Fitting a helical minibinder to a bacterial SnoaL-like domain protein

This site on a bacterial SnoaL-like domain protein posed a problem of mixed chemistry. Its strands displayed aromatic and aliphatic side chains beside lysines, an arginine and other polar groups. A binder had to cover the greasy surface while leaving those polar groups with partners or access to water.

Target sequence: MTTATEYLDAFNNSFVNKDKSFIDAIMADNCMIHFTGLDETMTRQECLEWSETDFCAGCADYTIIQDTNDCIAGTHSAWGTSEDGDWRSKCFFFAKKTGGKITEWYVHARPIVD

Starting binder, 76 residues: SDPDAVKRFLDELDESLAEYVEESDDDEEIREAYDKAREAFDELREALEANEDEVPEELKQPVLQQLSEIFEAMQQ

Here is the predicted structure of the unmutated complex.
Amino acid sequence: MTTATEYLDAFNNSFVNKDKSFIDAIMADNCMIHFTGLDETMTRQECLEWSETDFCAGCADYTIIQDTNDCIAGTHSAWGTSEDGDWRSKCFFFAKKTGGKITEWYVHARPIVD
Amino acid sequence: SDPDAVKRFLDELDESLAEYVEESDDDEEIREAYDKAREAFDELREALEANEDEVPEELKQPVLQQLSEIFEAMQQ
């Protein structure tokens, strides 16, 4: 069984390397990624392209509360750079799986302020 | 599951969702989804306080269901 950590590592590897192949391996054909609070949803193809942009630089600091064949949930940090400067967030996620592949991924991000 | 990790998750998520709901004006759908999610969070949180050594797995399912629903509501 692919673990929640392995899915999160796939995203991090794609962000660090600007290489969509890591997340390409873990997303179902009809995968949708939902960014709650930003009123934004990405298709599978949009997510692949997005992972190769400079927006996200990585994710880390995982806390996993659910890790089953059907779904995963927890938190992680994420960070990167935008036109408005560097950003860092704490992300709450819930994702659904079928056959070891992500079909839906929801993320609620809140800014980390120091 | 680690009971301390689950408790932290619920506390932090509840705080973040409450902030989002407060900033959402009069969105009744979001408010309603949050109220339901908080009920599930509170039930699991109370059980963890009563037995700090064990996560009652049967109470996680309502939490995950409500998490899915509030995240969907926030997409509108």
């Amino acid at each position: 069984m692919t673990t929640a950590t392995e899915y999160l590592d796939a995203f991090n590897n794609s962000f660090v390397n600007k290489d969509k192949s890591f997340i390409d391996a873990i997303m179902a054909d009809n995968c949708m990624i939902h960014f709650t609070g930003l009123d934004e949803t990405m298709t599978r193809q949009e997510c692949l392209e997005w992972s190769e942009t400079d927006f996200c630089a990585g994710c880390a600091d995982y806390t996993i509360i659910q890790d089953t064949n059907d779904c995963i949930a927890g938190t992680h940090s994420a960070w990167g750079t935008s036109e408005d400067g560097d950003w860092r967030s704490k992300c709450f996620f819930f994702a659904k799986k079928t056959g070891g592949k992500i079909t839906e991924w929801y993320v609620h991000a809140r800014p980390i302020v120091d | 599951s680690d009971p301390d990790a689950v408790k932290r998750f619920l506390d932090e998520l509840d705080e973040s969702l409450a902030e989002y709901v407060e900033e959402s004006d009069d969105d009744e759908e979001i408010r309603e989804a949050y109220d339901k999610a908080r009920e599930a969070f509170d039930e699991l949180r109370e059980a963890l306080e009563a037995n700090e050594d064990e996560v009652p797995e049967e109470l996680k399912q309502p939490v995950l269901q409500q998490l899915s629903e509030i995240f969907e509501a926030m997409q509108q």

Every structure and binding effect described here was predicted by computation, and none was measured.

The binder began with helices 1 and 3 against the target. On helix 1, Phe9, Leu13 and Ser16 gathered around target Phe92, while Glu12 and Glu19 paired with target Lys90 and Arg110, respectively. On helix 3, Leu64, Leu67, Ser68 and Phe71 met target Phe94. Each round made replacements in the parent sequence, meaning the best design so far, and was judged against it.

Round 1. As far as binding the target went, Gln61→Asn, Pro62→Glu and Ser68→Leu together were predicted to be beneficial. On helix 3, Ser68 had touched only target Phe94, whereas leucine also reached Lys96 and Tyr106, plausibly burying more nonpolar surface. Binder Asn61 gained a hydrogen bond to target Gln66, and position 62 made no lasting contact before or after. The credit could not be divided, and all three replacements entered the parent sequence.

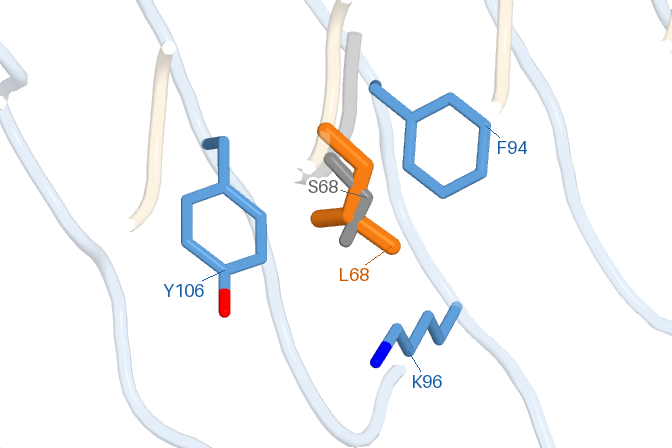
Binder Ser68→Leu, with the old side chain in gray, the new one in orange, and target Phe94, Lys96 and Tyr106 in blue. Here and below, any dashes link polar atoms that lie close in one sampled model; the text follows the consensus of the predictions, so the two can differ.

Round 2. The Ala5→His variant was predicted to bind about as well as the parent sequence. Alanine, early in helix 1, had grazed target Thr63 and Ile65, and histidine rested against Thr63. That contact apparently added little, and alanine stayed.

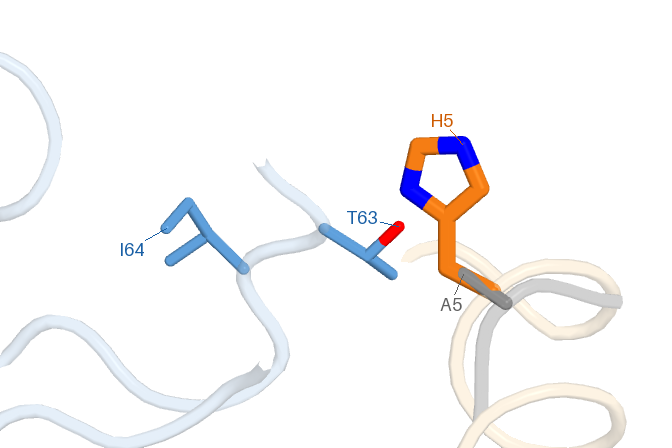
Binder Ala5→His beside target Thr63 and Ile64.

Round 3. Introducing Ser16→Ala into the binder raised its predicted affinity. Both side chains lay against target Phe92, so the contacts did not explain the gain. Alanine generally favors a helix more than serine does and has no hydroxyl to strip of water, either of which may have helped here on helix 1. Ala16 was carried forward.

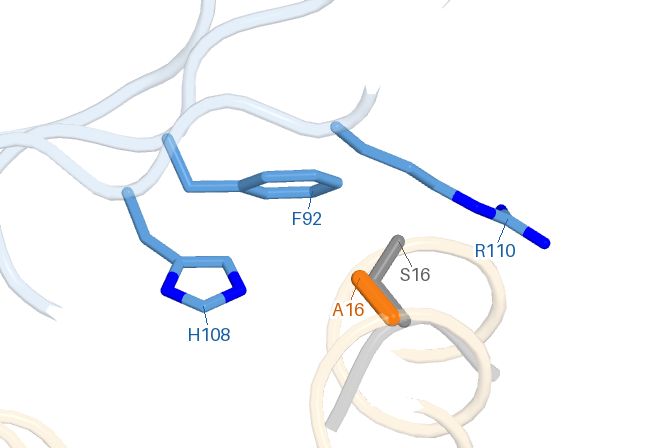
Binder Ser16→Ala with target Phe92, His108 and Arg110.

Round 4. For target binding, Asn51→Asp was computed to be neutral. Neither residue at this loop position held a contact with the target, which probably left the new charge harmlessly in solvent. The parent sequence was unchanged.

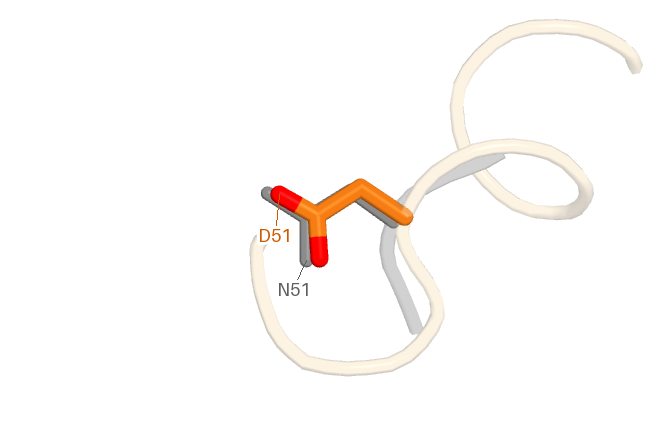
Binder Asn51→Asp, with no target residue near enough to draw.

Round 5. The variant with Ala5→Glu, Leu13→Ile and Glu49→Asp bound about equally well in the prediction, and was not adopted. Glu5 settled against target Thr63, which alanine had only brushed. Ile13 kept leucine's hydrophobic contact with target Phe92, and position 49 on helix 2 remained outside the interface.

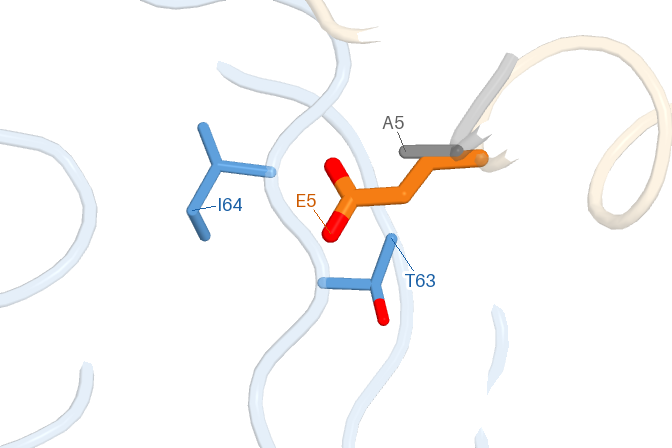
Binder Ala5→Glu near target Thr63 and Ile64.

Round 6. Introducing Met74→Gln sharply lowered the predicted affinity. Near the end of helix 3, methionine had lain against target Thr36 and His108. Glutamine still touched Thr36 and formed hydrogen bonds to it and to the backbone of target Gly37, but lost His108. An amide gives up bonds to water when it enters an interface, so its new bonds may not have repaid the loss of methionine's nonpolar packing. Met74 stayed.

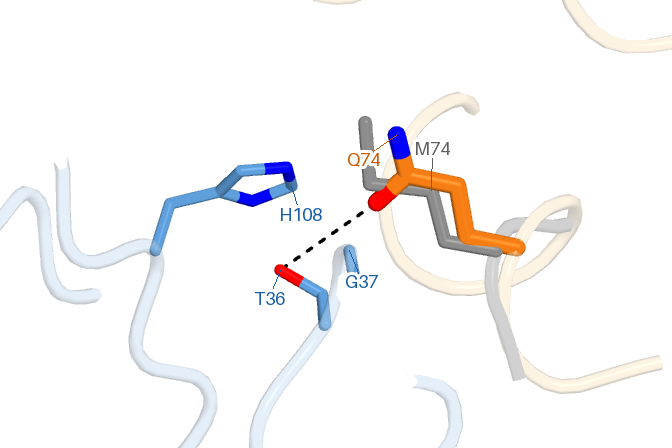
Binder Met74→Gln with target Thr36, Gly37 and His108.

Round 7. In terms of binding, Glu12→Leu, Leu68→Lys and Phe71→Arg were predicted to be highly detrimental, and were dropped. In the parent sequence, Glu12 had paired with target Lys90, Leu68 and Phe71 had covered target Phe94 and Tyr106, and Phe71 had also reached target Thr36 and His108. The variant could not be placed reliably, leaving its contacts unknown. Removing a salt bridge while bringing positive charges toward an aromatic patch beside target Lys96 was a plausible cause.

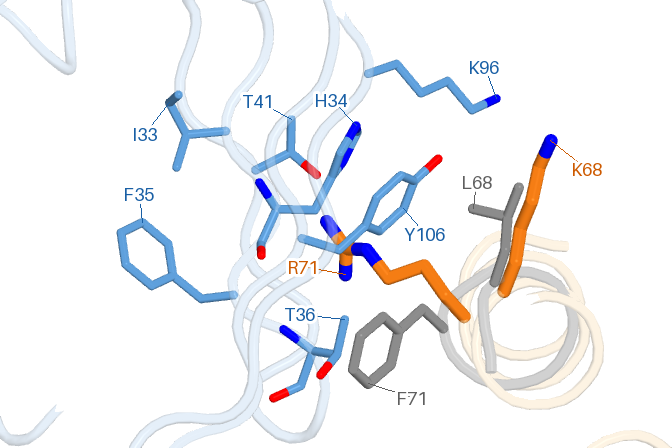
Binder Phe71→Arg and Leu68→Lys, overlaid on the parent's pose, with target residues including Thr36, Lys96 and Tyr106.

Round 8. The Glu15→Ile, Lys60→Arg and Phe71→Asp variant was expected to bind far worse, and was set aside. On helix 1, Glu15 had formed a salt bridge with target Arg110, and on helix 3, Lys60 had hydrogen-bonded to target Gln66 and the Ile65 backbone. No dependable arrangement emerged for the variant. A small, charged aspartate seemed ill suited to the aromatic surroundings of binder Phe71, though its share of the loss was not isolated.

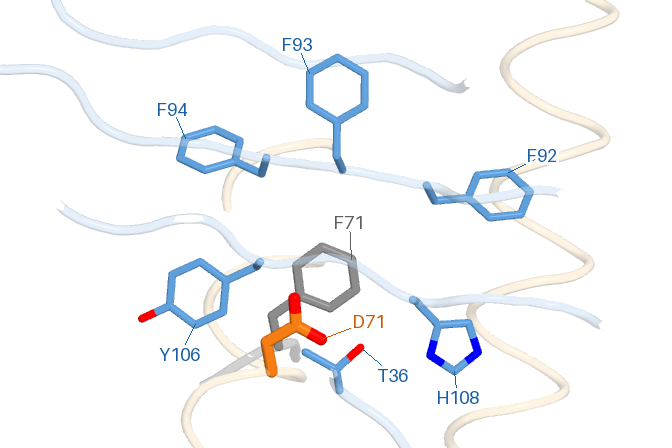
Binder Phe71→Asp, overlaid on the parent's pose, with target Thr36, Phe92, Phe94, Tyr106 and His108.

Round 9. Introducing Ala5→Glu alone left the predicted affinity about the same. Glutamate again leaned on target Thr63, and binder Lys60 picked up packing against target Ile65. Alanine, histidine and glutamate had now fared alike, suggesting that position 5 was a tolerant edge of the interface. The parent sequence kept alanine.

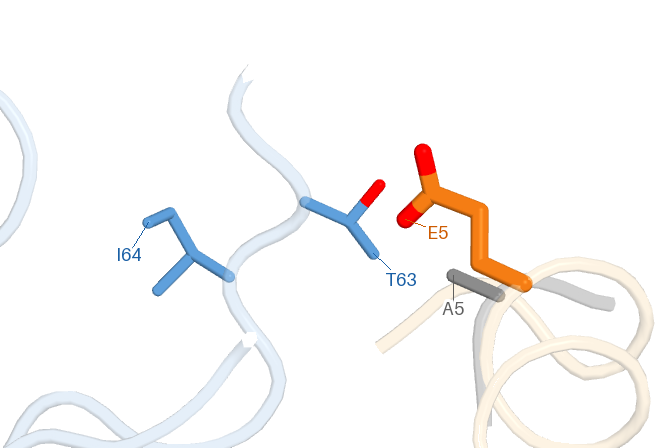
Binder Ala5→Glu alongside target Thr63 and Ile64.

Round 10. As far as binding went, Ala16→Ser, Glu62→Pro and Leu68→Ser were computed to be strongly detrimental. All three restored starting residues. Ser68 kept target Phe94 but lost Lys96 and Tyr106, while Ser16 added a hydrogen bond to target His108 and a contact with Arg110. Pro62 had no steady partner. Although some packing appeared elsewhere, binder Glu15 lost its salt bridge and Lys60 its bond to the target backbone. The result agreed with rounds 1 and 3, and the parent sequence stood.

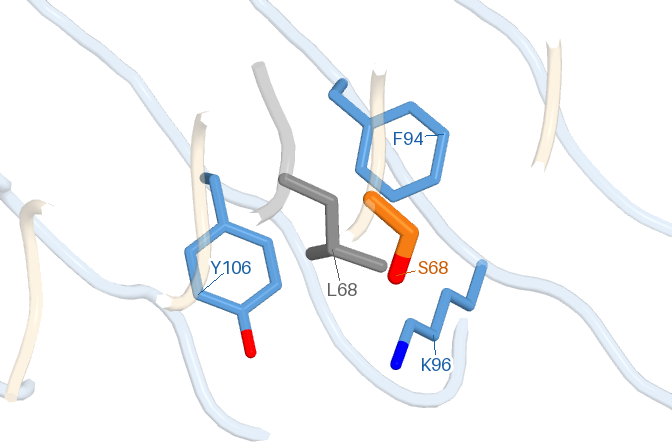
Binder Leu68→Ser with target Phe94, Lys96 and Tyr106.

Round 11. The Ala16→Ser, Glu52→Pro and Leu68→Ser variant was predicted to bind worse, and was not kept. Ser16 again bonded to target His108, Ser68 again reached only target Phe94, and loop position 52 stayed clear of the target. The loss was milder than in round 10, perhaps because proline is easier to accommodate in a loop than in a helix.

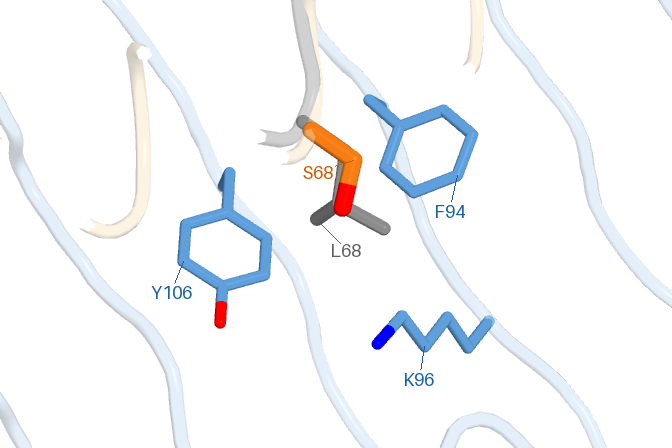
Binder Leu68→Ser facing target Phe94, Lys96 and Tyr106.

Round 12. Introducing Glu12→Gln, Lys60→Leu and Gln76→Val greatly reduced the modelled affinity. Gln12 remained on target Phe92 but traded the Lys90 salt bridge for a hydrogen bond to target Thr75. Leu60 touched target Ile65 but could not supply lysine's hydrogen bonds. The terminal Val76 lost a faint contact with target Asp39, and binder Tyr20 came away from target Gly37 and His108. The lost polar pairings probably mattered, and none of the replacements was retained.

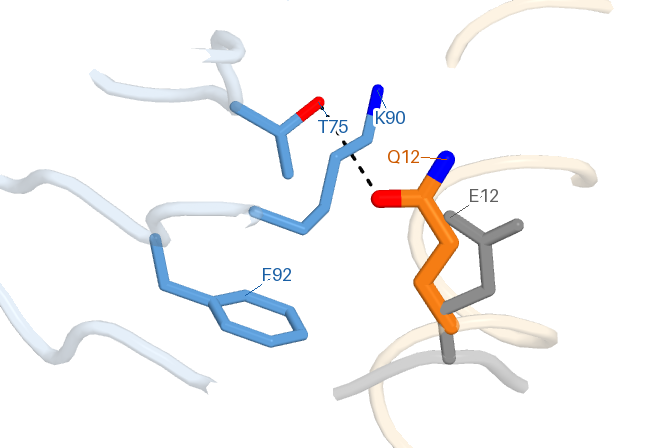
Binder Glu12→Gln with target Thr75, Lys90 and Phe92.

Round 13. For binding, Asp14→Glu was predicted to be neutral. Although on helix 1, neither side chain engaged the target, and the charge was conserved. Binder Lys60 gained packing against target Ile65 without evident benefit, and Asp14 stayed.

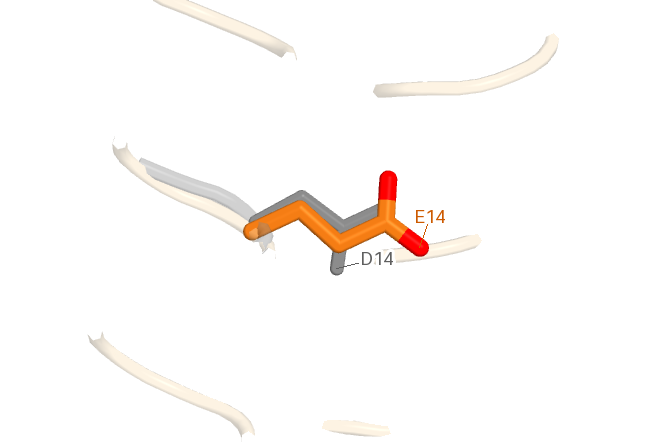
Binder Asp14→Glu, with no target residue close enough to show.

Round 14. The Ala16→Gln, Tyr20→His and Leu64→Gln variant was computed to bind much worse, and was discarded. Gln16 extended from target Phe92 to Arg110, while His20 on helix 1 kept target His108 but lost Gly37. Gln64 remained on target Phe94 and exchanged Gln66 for Cys71. The binder shifted, losing the Glu15 salt bridge and the Lys60 bond to the target backbone. Crowding at position 16 or polarity at 64 could have contributed.

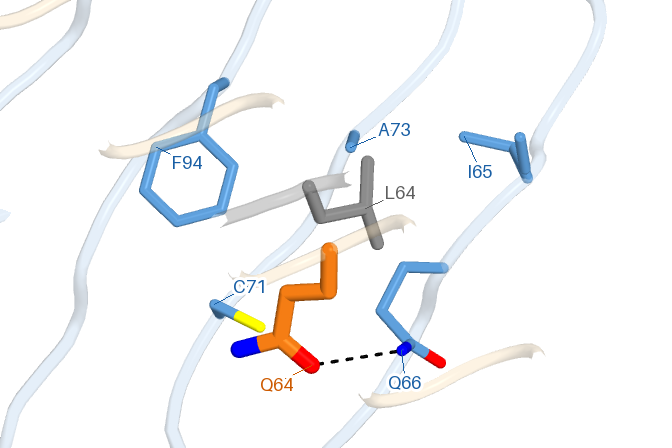
Binder Leu64→Gln among target Ile65, Gln66, Cys71, Ala73 and Phe94.

Round 15. Introducing Phe71→Thr lowered the predicted affinity steeply. Phenylalanine had spanned target Thr36, Phe94, Tyr106 and His108, and with threonine the binder found no trustworthy placement. This single replacement showed that changing position 71 could suffice for a loss like those of rounds 7 and 8. Threonine, arginine and aspartate all lack the broad nonpolar ring that this patch appeared to need. Phe71 was retained.

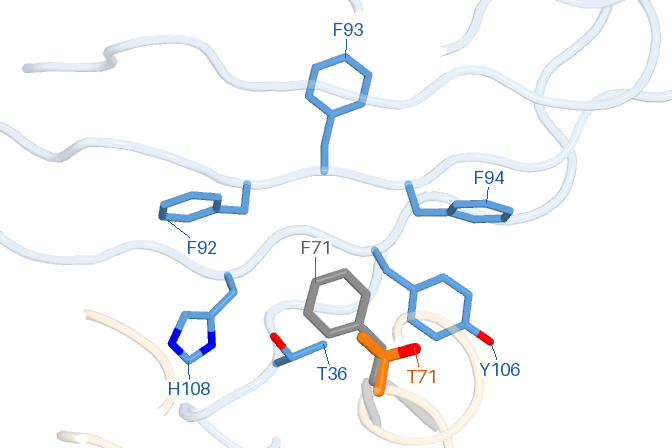
Binder Phe71→Thr, overlaid on the parent's pose, with target Thr36, Phe92, Phe94, Tyr106 and His108.

Round 16. Where binding was concerned, Glu15→Tyr, Leu64→His and Leu68→Ile were predicted to be very detrimental. Tyr15 lost hold of target Arg110, His64 touched target Cys71 and Phe94 but no longer Gln66, and Ile68 kept target Phe94 and Lys96 but missed Tyr106. The binder's Glu12 salt bridge and Lys60 hydrogen bonds also vanished. With losses on both helices, no one replacement could be blamed, and all were dropped.

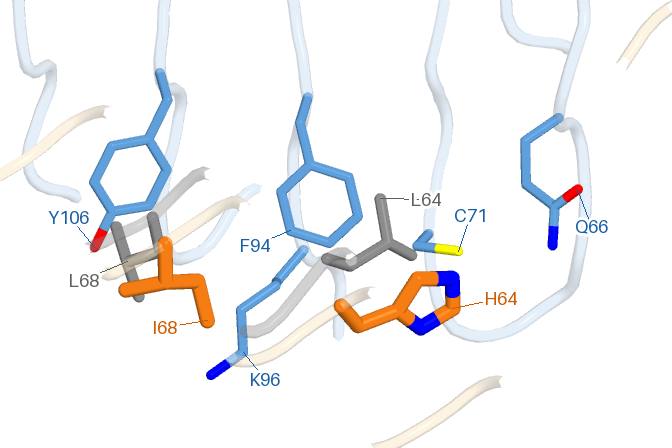
Binder Leu64→His and Leu68→Ile, with the old binder overlaid on the new pose, near target Gln66, Cys71, Phe94, Lys96 and Tyr106.

Round 17. The Leu64→Ala variant was expected to bind worse. Alanine still touched target Gln66 and Phe94, but binder Lys60 lost its hydrogen bonds. New bonds from binder Glu57 to target Gln66 and from binder Ser1 to the backbone of target Ile64 evidently did not compensate. Leucine's nonpolar bulk probably filled this space better and helped position Lys60, whose backbone bond was also absent in the Gln64 and His64 variants. Leu64 stayed.

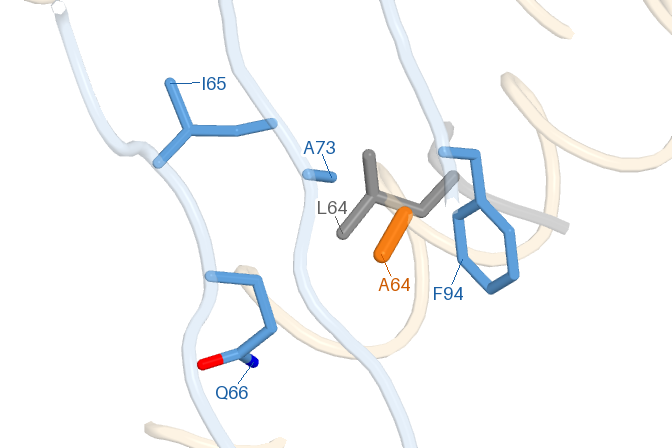
Binder Leu64→Ala with target Ile65, Gln66, Ala73 and Phe94.

Round 18. Introducing Arg8→Tyr, Met74→Ser and Gln75→Asn cut the predicted affinity severely, so the parent sequence stood. On helix 1, Tyr8 replaced a positive charge near target Lys90 with a hydrogen bond to it, but binder Glu12 lost its salt bridge there. Ser74 gave up target Thr36 and His108 and merely grazed Asp39. Gln75 had lain against target His34 and Thr36 and bonded to Thr41, whereas asparagine only brushed His34 and Tyr106. Binder Phe71 also lost target Phe94. Shorter side chains at the end of helix 3 likely outweighed any relief of charge repulsion.

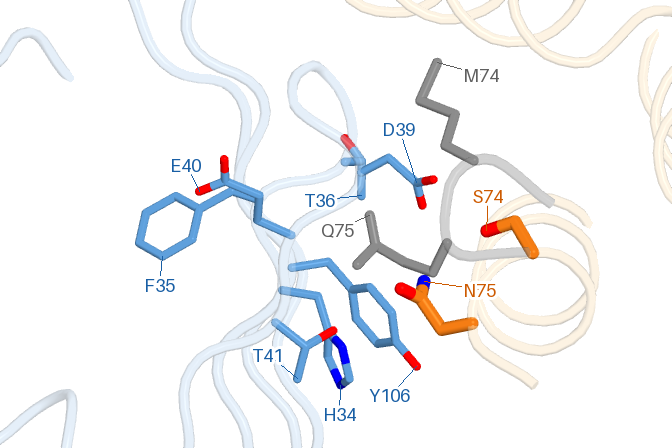
Binder Gln75→Asn and Met74→Ser with target residues including His34, Thr36, Asp39, Thr41 and Tyr106.

The best design was the parent sequence established in round 3, carrying Ser16→Ala, Gln61→Asn, Pro62→Glu and Ser68→Leu. It was predicted to bind far better than the starting binder, and its interface was modelled with confidence.

Final binder: SDPDAVKRFLDELDEALAEYVEESDDDEEIREAYDKAREAFDELREALEANEDEVPEELKNEVLQQLLEIFEAMQQ

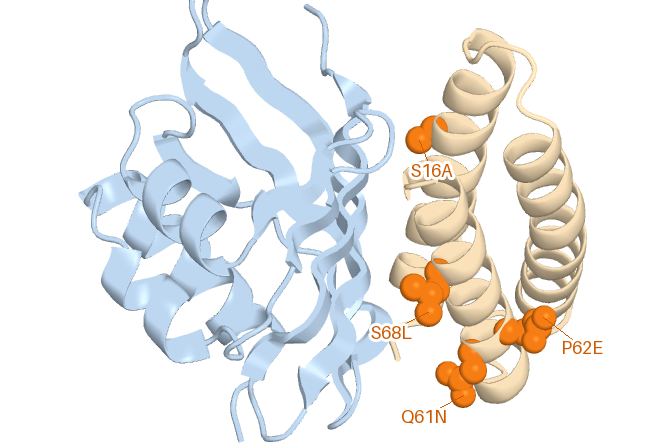
The whole final complex, with the target in pale blue, the binder in pale orange and the side chains that differ from the start as orange spheres.

The predictions favored a binder with large nonpolar side chains along helix 3: Phe71 across target Phe94, Tyr106 and His108, Met74 against target Thr36 and His108, and Leu64 on target Phe94. Single replacements supported each of these. Leu68, reaching target Lys96 and Tyr106, was supported only in combinations. On helix 1, alanine was preferred to serine at position 16, beside Phe9 and Leu13 on target Phe92, although Phe9 was never varied.

Around this core, the favored design matched the target's polar groups, with Glu12 for target Lys90, Glu15 and Glu19 for Arg110, and Glu72 for Lys96. Binder Lys60 and Asn61 bonded to target Gln66, and binder Gln75 to target Thr41. None of these polar residues was tested alone. Binder positions 5, 14 and 51 tolerated the replacements tried without gaining from them. The predictions argued against shrinking the nonpolar side chains of helix 3, making them polar or charged, or giving up their packing for an extra hydrogen bond.